# Side-chain changes in a nanobody against a carboxypeptidase-like regulatory domain-containing protein

The target was a carboxypeptidase-like regulatory domain-containing protein from Paraburkholderia unamae.

Target sequence: MSRTTRFYRSVTAASLFVLAASMHVASAQTTAGLPAVQGQNHVEYVTGGIGHDQALALRDAGHTWPLSLGFFGPQGDYLANVHVEITAANAQKLLQAESTGPYMLVKLQPGAYHVTARYEGNTQQKDITIPQGKNEAVSFRF

Starting nanobody, numbered sequentially along the chain: QVQLQESGGGLVQAGGSLRLSCAASGNMYMDTDAGWYRQAPGKEREFVAAIQTYWFFSYADSVKGRFTISRDNAKNTVYLQMNSLKPEDTAVYYCASIYLNYWGQGTQVTVSS

Computed backbone of the complex, before any changes:
């Protein structure tokens, strides 16, 4: 939780230093800062958003991905290491993955799904429907 | 150096409305997050509302249905429309970008019963 007086014209050099180091690690991205697309059970997904450029790349890519997930803390802060499970309506497990930043994009066929997100012992489940030809955006706030 | 300037605070009766504005230098809000936070005397600063990406709007449970965050990219300005105000909404309100770690100076909102 941030303190108000420490953020006015703040030089959070330690935080900026850490963010800069993280951005240097993320510079391995080759196109628009989008993290590498991964696959599991024929479901493609991508996760990230630690740095500003990577978050913008995920936002822009989300226009063409059927499902966008967002993970946020009680202060609107950005979370990583959220355990995500997605199952189809017939109980088939389609995805079990850890987020590496506040965002995850998932390529799903139109249909009904159960999305479970777990962070530090807190579990939430949301039932979603992926419409034909549209995107669905779902957030979890822990 | 980026600067955030809040305006629109003041004294209002319970049940009333205010709209806060946060103008930013440059193009900060076109490509980043924007949020509102508040701090009452003797309390920790708490989250109010945020536009975290194009797809996601978040609100604290205490303000859902009463407050609305919005953005006008042409004016590089973020707004907080506050309706049905209660005495417990009394606080200094700050706008911020968490990704860029910039914070405004704050504007006082006082809700009288």
């Amino acid at each position: 939780m941030s303190r108000t007086t420490r953020f006015y014209r703040s030089v959070t050099a330690a935080s900026l230093f850490v963010l800069a180091a993280s951005m240097h690690v993320a510079s391995a991205q080759t196109t628009a800062g989008l993290p590498a697309v991964q696959g599991q059970n024929h479901v493609e997904y991508v996760t990230g958003g630690i740095g500003h450029d990577q978050a913008l790349a995920l936002r822009d890519a989300g226009h063409t991905w059927p499902l966008s997930l967002g993970f946020f803390g009680p202060q609107g802060d950005y979370l990583a290491n959220v355990h995500v499970e997605i199952t189809a309506a017939n109980a088939q497990k389609l995805l079990q993955a850890e987020s590496t930043g506040p965002y995850m994009l998932v390529k799903l066929q139109p249909g009904a799904y159960h999305v479970t997100a777990r962070y530090e012992g807190n579990t939430q489940q949301k039932d979603i429907t992926i419409p034909q030809g549209k995107n669905e955006a779902v957030s979890f706030r822990f | 150096q980026v600067q955030l300037q809040e305006s629109g605070g003041g004294l209002v009766q319970a049940g009333g409305s205010l709209r806060l504005s946060c103008a930013a230098s440059g193009n900060m809000y076109m490509d980043t997050d924007a949020g509102w936070y508040r701090q009452a005397p003797g309390k920790e600063r708490e989250f109010v509302a945020a536009i975290q990406t194009y797809w996601f709007f978040s609100y604290a449970d205490s303000v859902k249905g009463r407050f609305t965050i919005s953005r006008d990219n042409a004016k590089n300005t973020v707004y907080l429309q506050m309706n049905s105000l209660k005495p417990e909404d009394t606080a200094v309100y700050y706008c911020a970008s968490i990704y860029l770690n910039y914070w405004g100076q704050g504007t006082q909102v006082t809700v009288s019963s």

All structures and binding effects described here were computed, and experiments would be needed to confirm them.

1. The first candidate changed M to F at position 30, T to N at 32, Y to H at 54 and F to W at 56, and ranked far worse than the start. Binder F56 had rested on a broad target patch including G70, F72, Y103 and V138, while Y54 lay against target R59. The larger indole may have crowded that patch, but no reliable complex was predicted and no single change could be blamed.

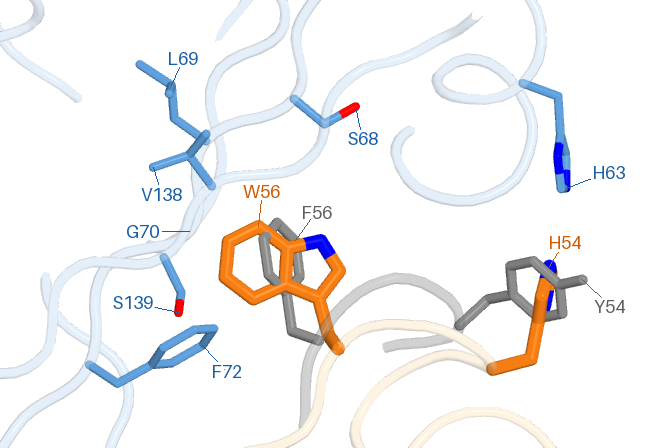
F to W at 56 and Y to H at 54 near target G70, F72 and V138, with old side chains gray, new ones orange and target residues blue. Only one of the repeated predictions is pictured each time, with dashes for its possible hydrogen bonds; the description keeps to bonds found in a majority of the models.

2. Changing D to S at position 33 and Q to N at 52 gave a far poorer predicted binder. Binder D33 had hydrogen-bonded to target Y78, and Q52 had reached across target F72 and Y78 to the backbone of G76. Both replacements were shorter and may have fallen short of these partners.

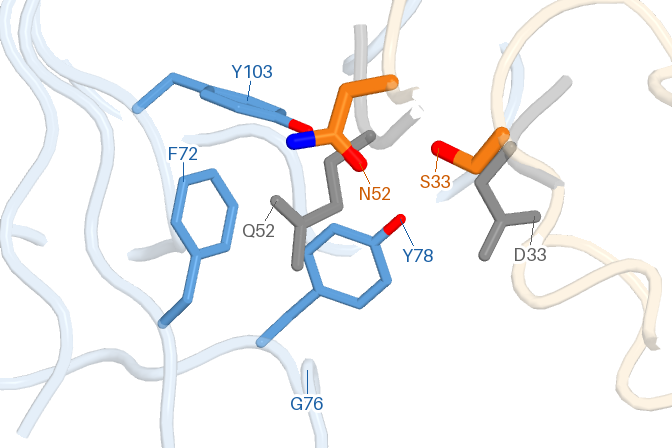
Q to N at 52 and D to S at 33, with target F72, G76 and Y78.

3. With S to R at position 58 and Y to N at 59, the candidate ranked far worse. Binder S58 had only grazed target F72, and Y59 had hydrogen-bonded through its backbone to target R141. A new arginine near R141 could have been repelled, although the uncertain placement left this untested.

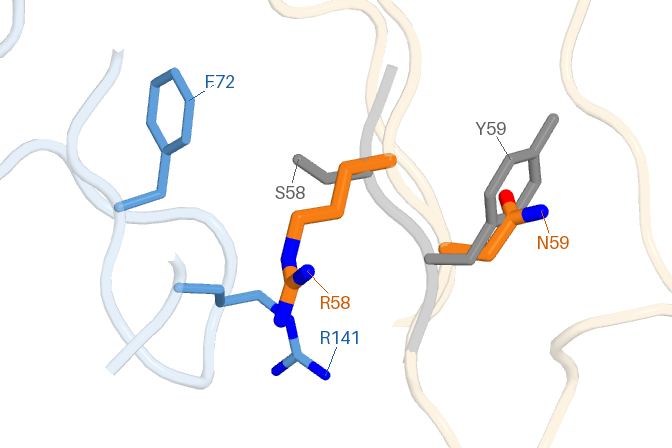
S to R at 58 and Y to N at 59, with target F72 and R141.

4. The single change of S to D at position 58 was expected to hurt greatly. The serine's faint contact with target F72 did little to explain this. Since both aspartate and arginine appeared in poorer candidates, the position may have suited a small, neutral side chain.

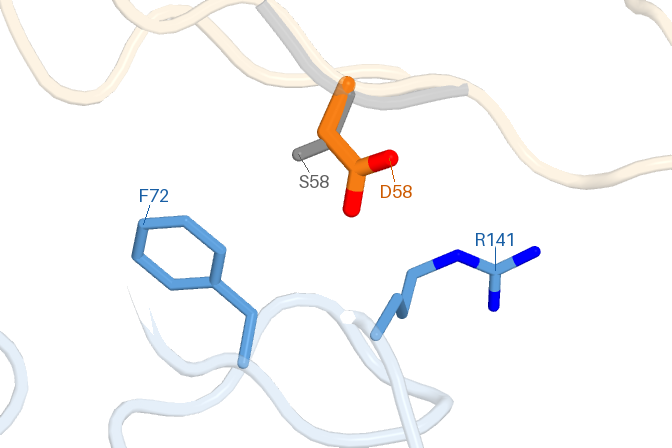
S to D at 58, with target F72 and R141.

5. A candidate combining D to Y at position 33 with Y to T at 59 ranked far below the running best. Tyrosine put a large ring in place of the compact carboxylate that had bonded to target Y78. Threonine could in principle have kept the backbone bond to target R141, but the binder could not be placed reliably.

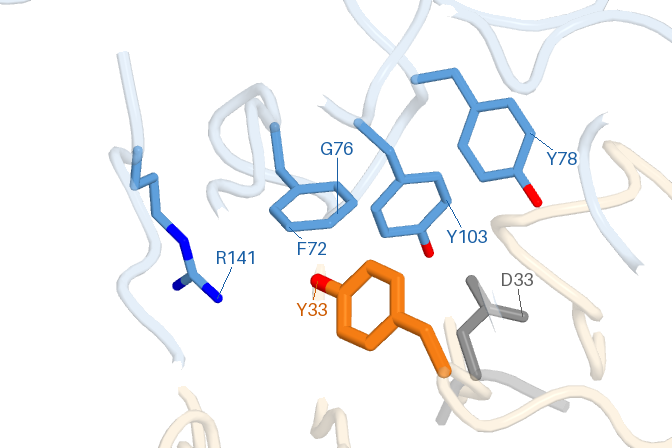
D to Y at 33, with target F72, Y78 and Y103.

6. Changing F to I at position 56 alone produced a far poorer predicted binder. The phenylalanine had spread over target strand residues including G70, F72, Y103 and A137 to S139. In this setting, the interface probably relied on coverage that a smaller, branched side chain could not supply.

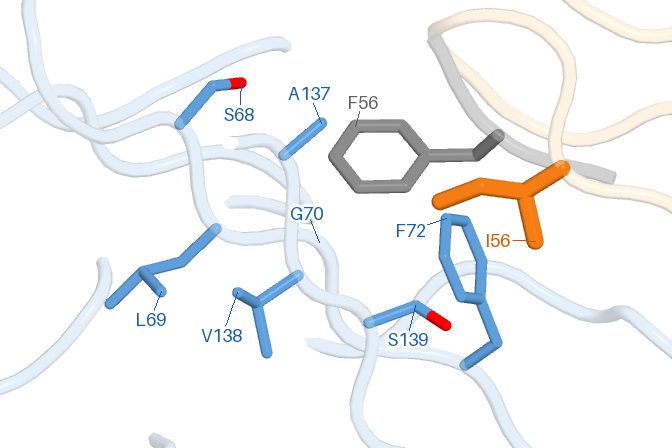
F to I at 56, with target G70, F72 and A137 to S139.

7. The change of Q to W at position 52 ranked far worse. Glutamine had combined contact with target F72 and Y78 with a hydrogen bond to the target backbone at G76. A rigid indole was probably less able to fit beside those rings while presenting a donor to the backbone.

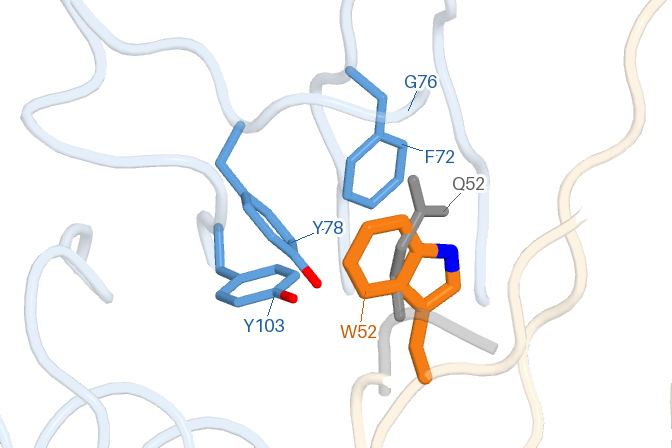
Q to W at 52, with target F72, G76 and Y78.

8. With M to T at position 28, the candidate ranked better and became the running best. Neither side chain at this CDR1 position touched the target consistently, so the contacts did not explain the gain.

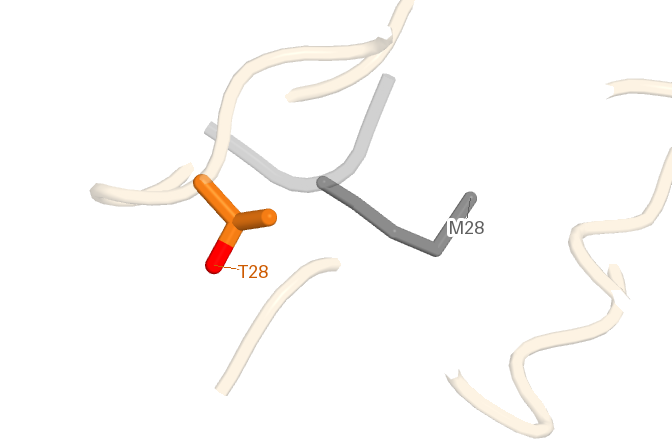
M to T at 28, with no target residue close enough to be drawn.

9. On the design now carrying T28, F to G at position 56 was expected to hurt severely. Glycine removed the whole side chain that had covered target G70, F72, Y103 and their neighbours. The lost packing, perhaps with a more flexible CDR2, could explain why no dependable complex emerged.

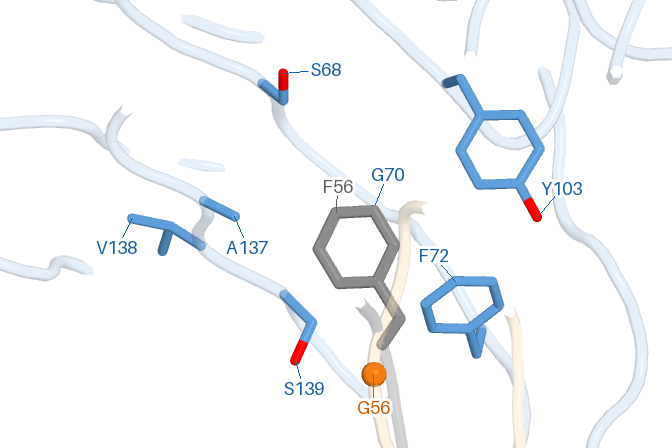
F to G at 56, with target G70, F72, Y103 and V138.

10. Changing Y to E at position 59 and L to S at 100 gave a far poorer predicted binder. Binder L100 had leaned on target H52, a contact that serine would probably reduce. Glutamate might have attracted target R141, the backbone partner of binder Y59, but any such benefit did not rescue the pair.

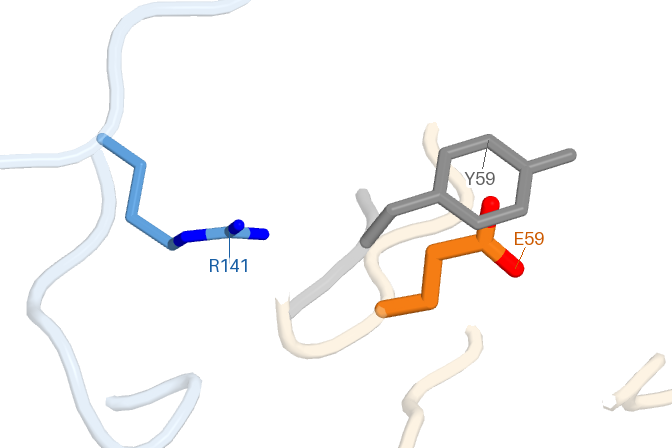
Y to E at 59, with target R141.

11. The pairing of D to V at position 33 with F to M at 56 ranked far worse. Valine's side chain could not hydrogen-bond to target Y78, and methionine replaced the flat ring beside target F72 and Y103 with a flexible chain. Either loss could have been responsible.

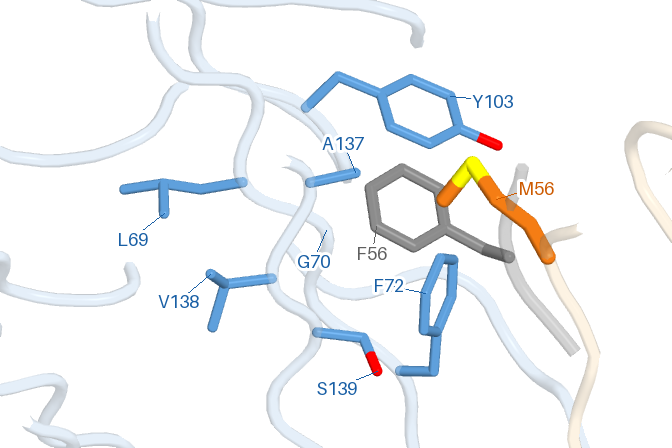
F to M at 56, with target G70, F72 and Y103.

12. A change of D to E at position 33 was expected to hurt greatly. The charge was preserved and the side chain grew by just one methylene, yet the binder no longer had a well-defined placement. This suggested that the hydrogen bond and packing with target Y78 depended on aspartate's exact reach.

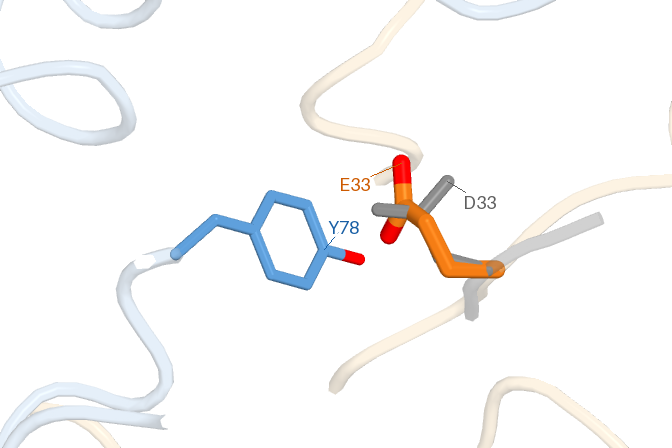
D to E at 33, with target Y78.

13. This candidate changed Q to R at position 52, T to L at 53, Y to F at 54 and L to D at 100. It was a better predicted binder and became the running best. Binder R52 kept glutamine's contacts and added a hydrogen bond to target Y78. L53 stayed against target R59 and Y103, reached A55 as well, and bonded to Y103 through its backbone. Where Y54 had met only target R59, F54 also contacted L58, S68, Y103 and L105, suggesting that losing the hydroxyl let the ring settle onto a partly nonpolar surface. D100 kept the contact with target H52 and added a hydrogen bond. Elsewhere, binder D33 gained a bond to target Y103, while the backbones of binder F47 and Y59 lost theirs to target Q75 and R141. The gain could be assigned only to the changes as a group.

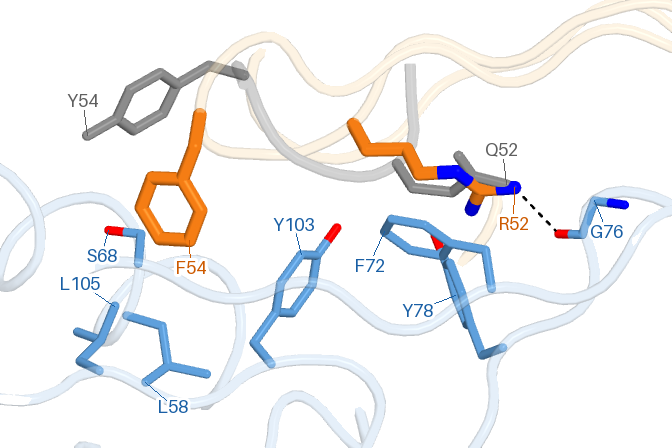
Y to F at 54 and Q to R at 52, with target L58, F72, Y78, Y103 and L105.

14. Changing Y to F at position 29 and F to I at 56 ranked better, and both changes were carried forward. Binder F29 lost tyrosine's contact with target H52, as did D100 its own, and I56 retained only target A137 and S139 from the former patch. Binder F54 added a contact with target G62, but the contacts overall did not explain the improvement. Isoleucine at 56 had ranked far worse in candidate 6. The broader packing of F54 may now have made a ring at 56 dispensable, although the accompanying change at 29 prevented a clean comparison.

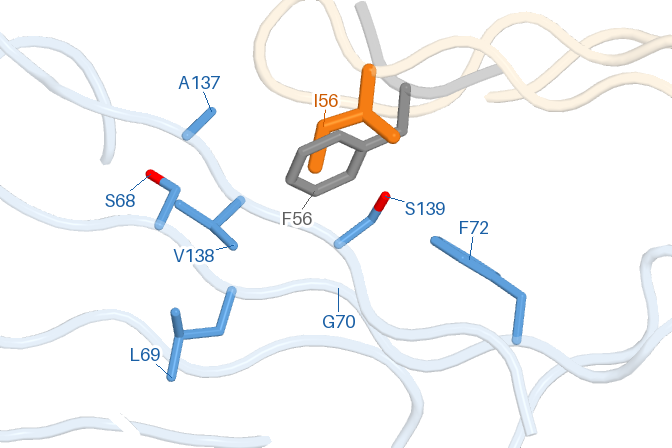
F to I at 56, with target G70, F72, A137 and S139.

15. With D to M at position 33, the candidate fell far below the new running best. Aspartate had been hydrogen-bonding to both target Y78 and Y103. Methionine was longer and lacked a carboxylate, so it probably could not bridge these tyrosines.

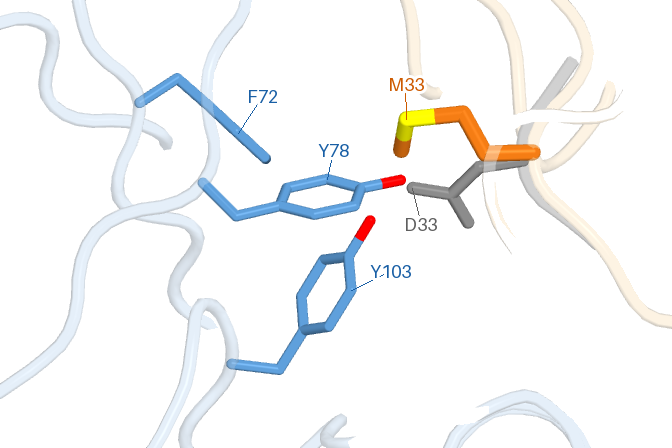
D to M at 33, with target F72, Y78 and Y103.

16. Changing F to M at position 54 gave a poorer predicted binder. Methionine kept only target R59, losing L58, G62, S68, Y103 and L105, and the binder shifted. Binder L53 lost its backbone bond to target Y103, and I56 left target S139. New contacts, including binder W55 with target R59 and a restored bond from F47 to target Q75, apparently did not make up for the missing ring.

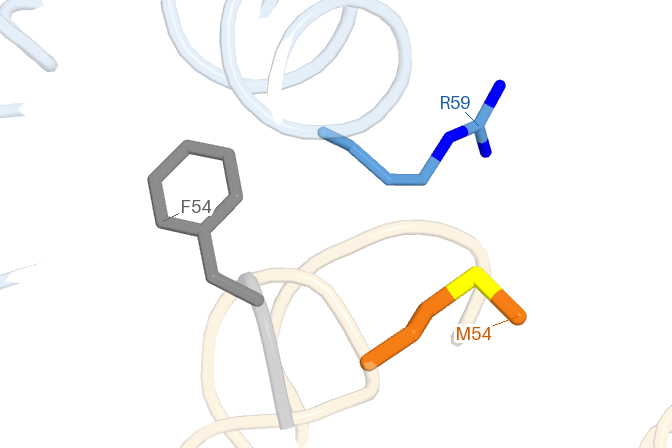
F to M at 54, with target R59.

The best design overall was candidate 14, which carried T28, F29, R52, L53, F54, I56 and D100. It ranked far better than the start, and its interface was predicted with confidence.

Final sequence: QVQLQESGGGLVQAGGSLRLSCAASGNTFMDTDAGWYRQAPGKEREFVAAIRLFWIFSYADSVKGRFTISRDNAKNTVYLQMNSLKPEDTAVYYCASIYDNYWGQGTQVTVSS

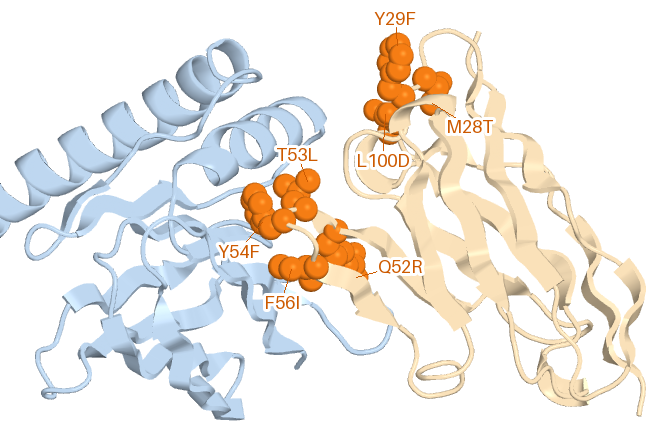
The final complex, with the target pale blue, the binder pale orange and side chains that differ from the start as orange spheres.

The predictions favored a binder with a precise polar centre flanked by nonpolar packing. At the centre, a short carboxylate at position 33 bridged target Y78 and Y103, and a flexible hydrogen-bond donor at 52 reached past target F72 to the G76 backbone. Alongside, leucine at 53 and a phenyl ring at 54 covered the target helix around R59 and the adjacent Y103. Binder D31 and D61 formed salt bridges with target R59 and R141, and I98 and Y99 lay against target Y78, although these binder positions were never varied. The predictions argued against replacing D33, even with glutamate, and against tryptophan at 52, methionine at 54 or aspartate at 58. A smaller residue at 56 was favored only together with F29 and after the neighbouring CDR2 residues had changed.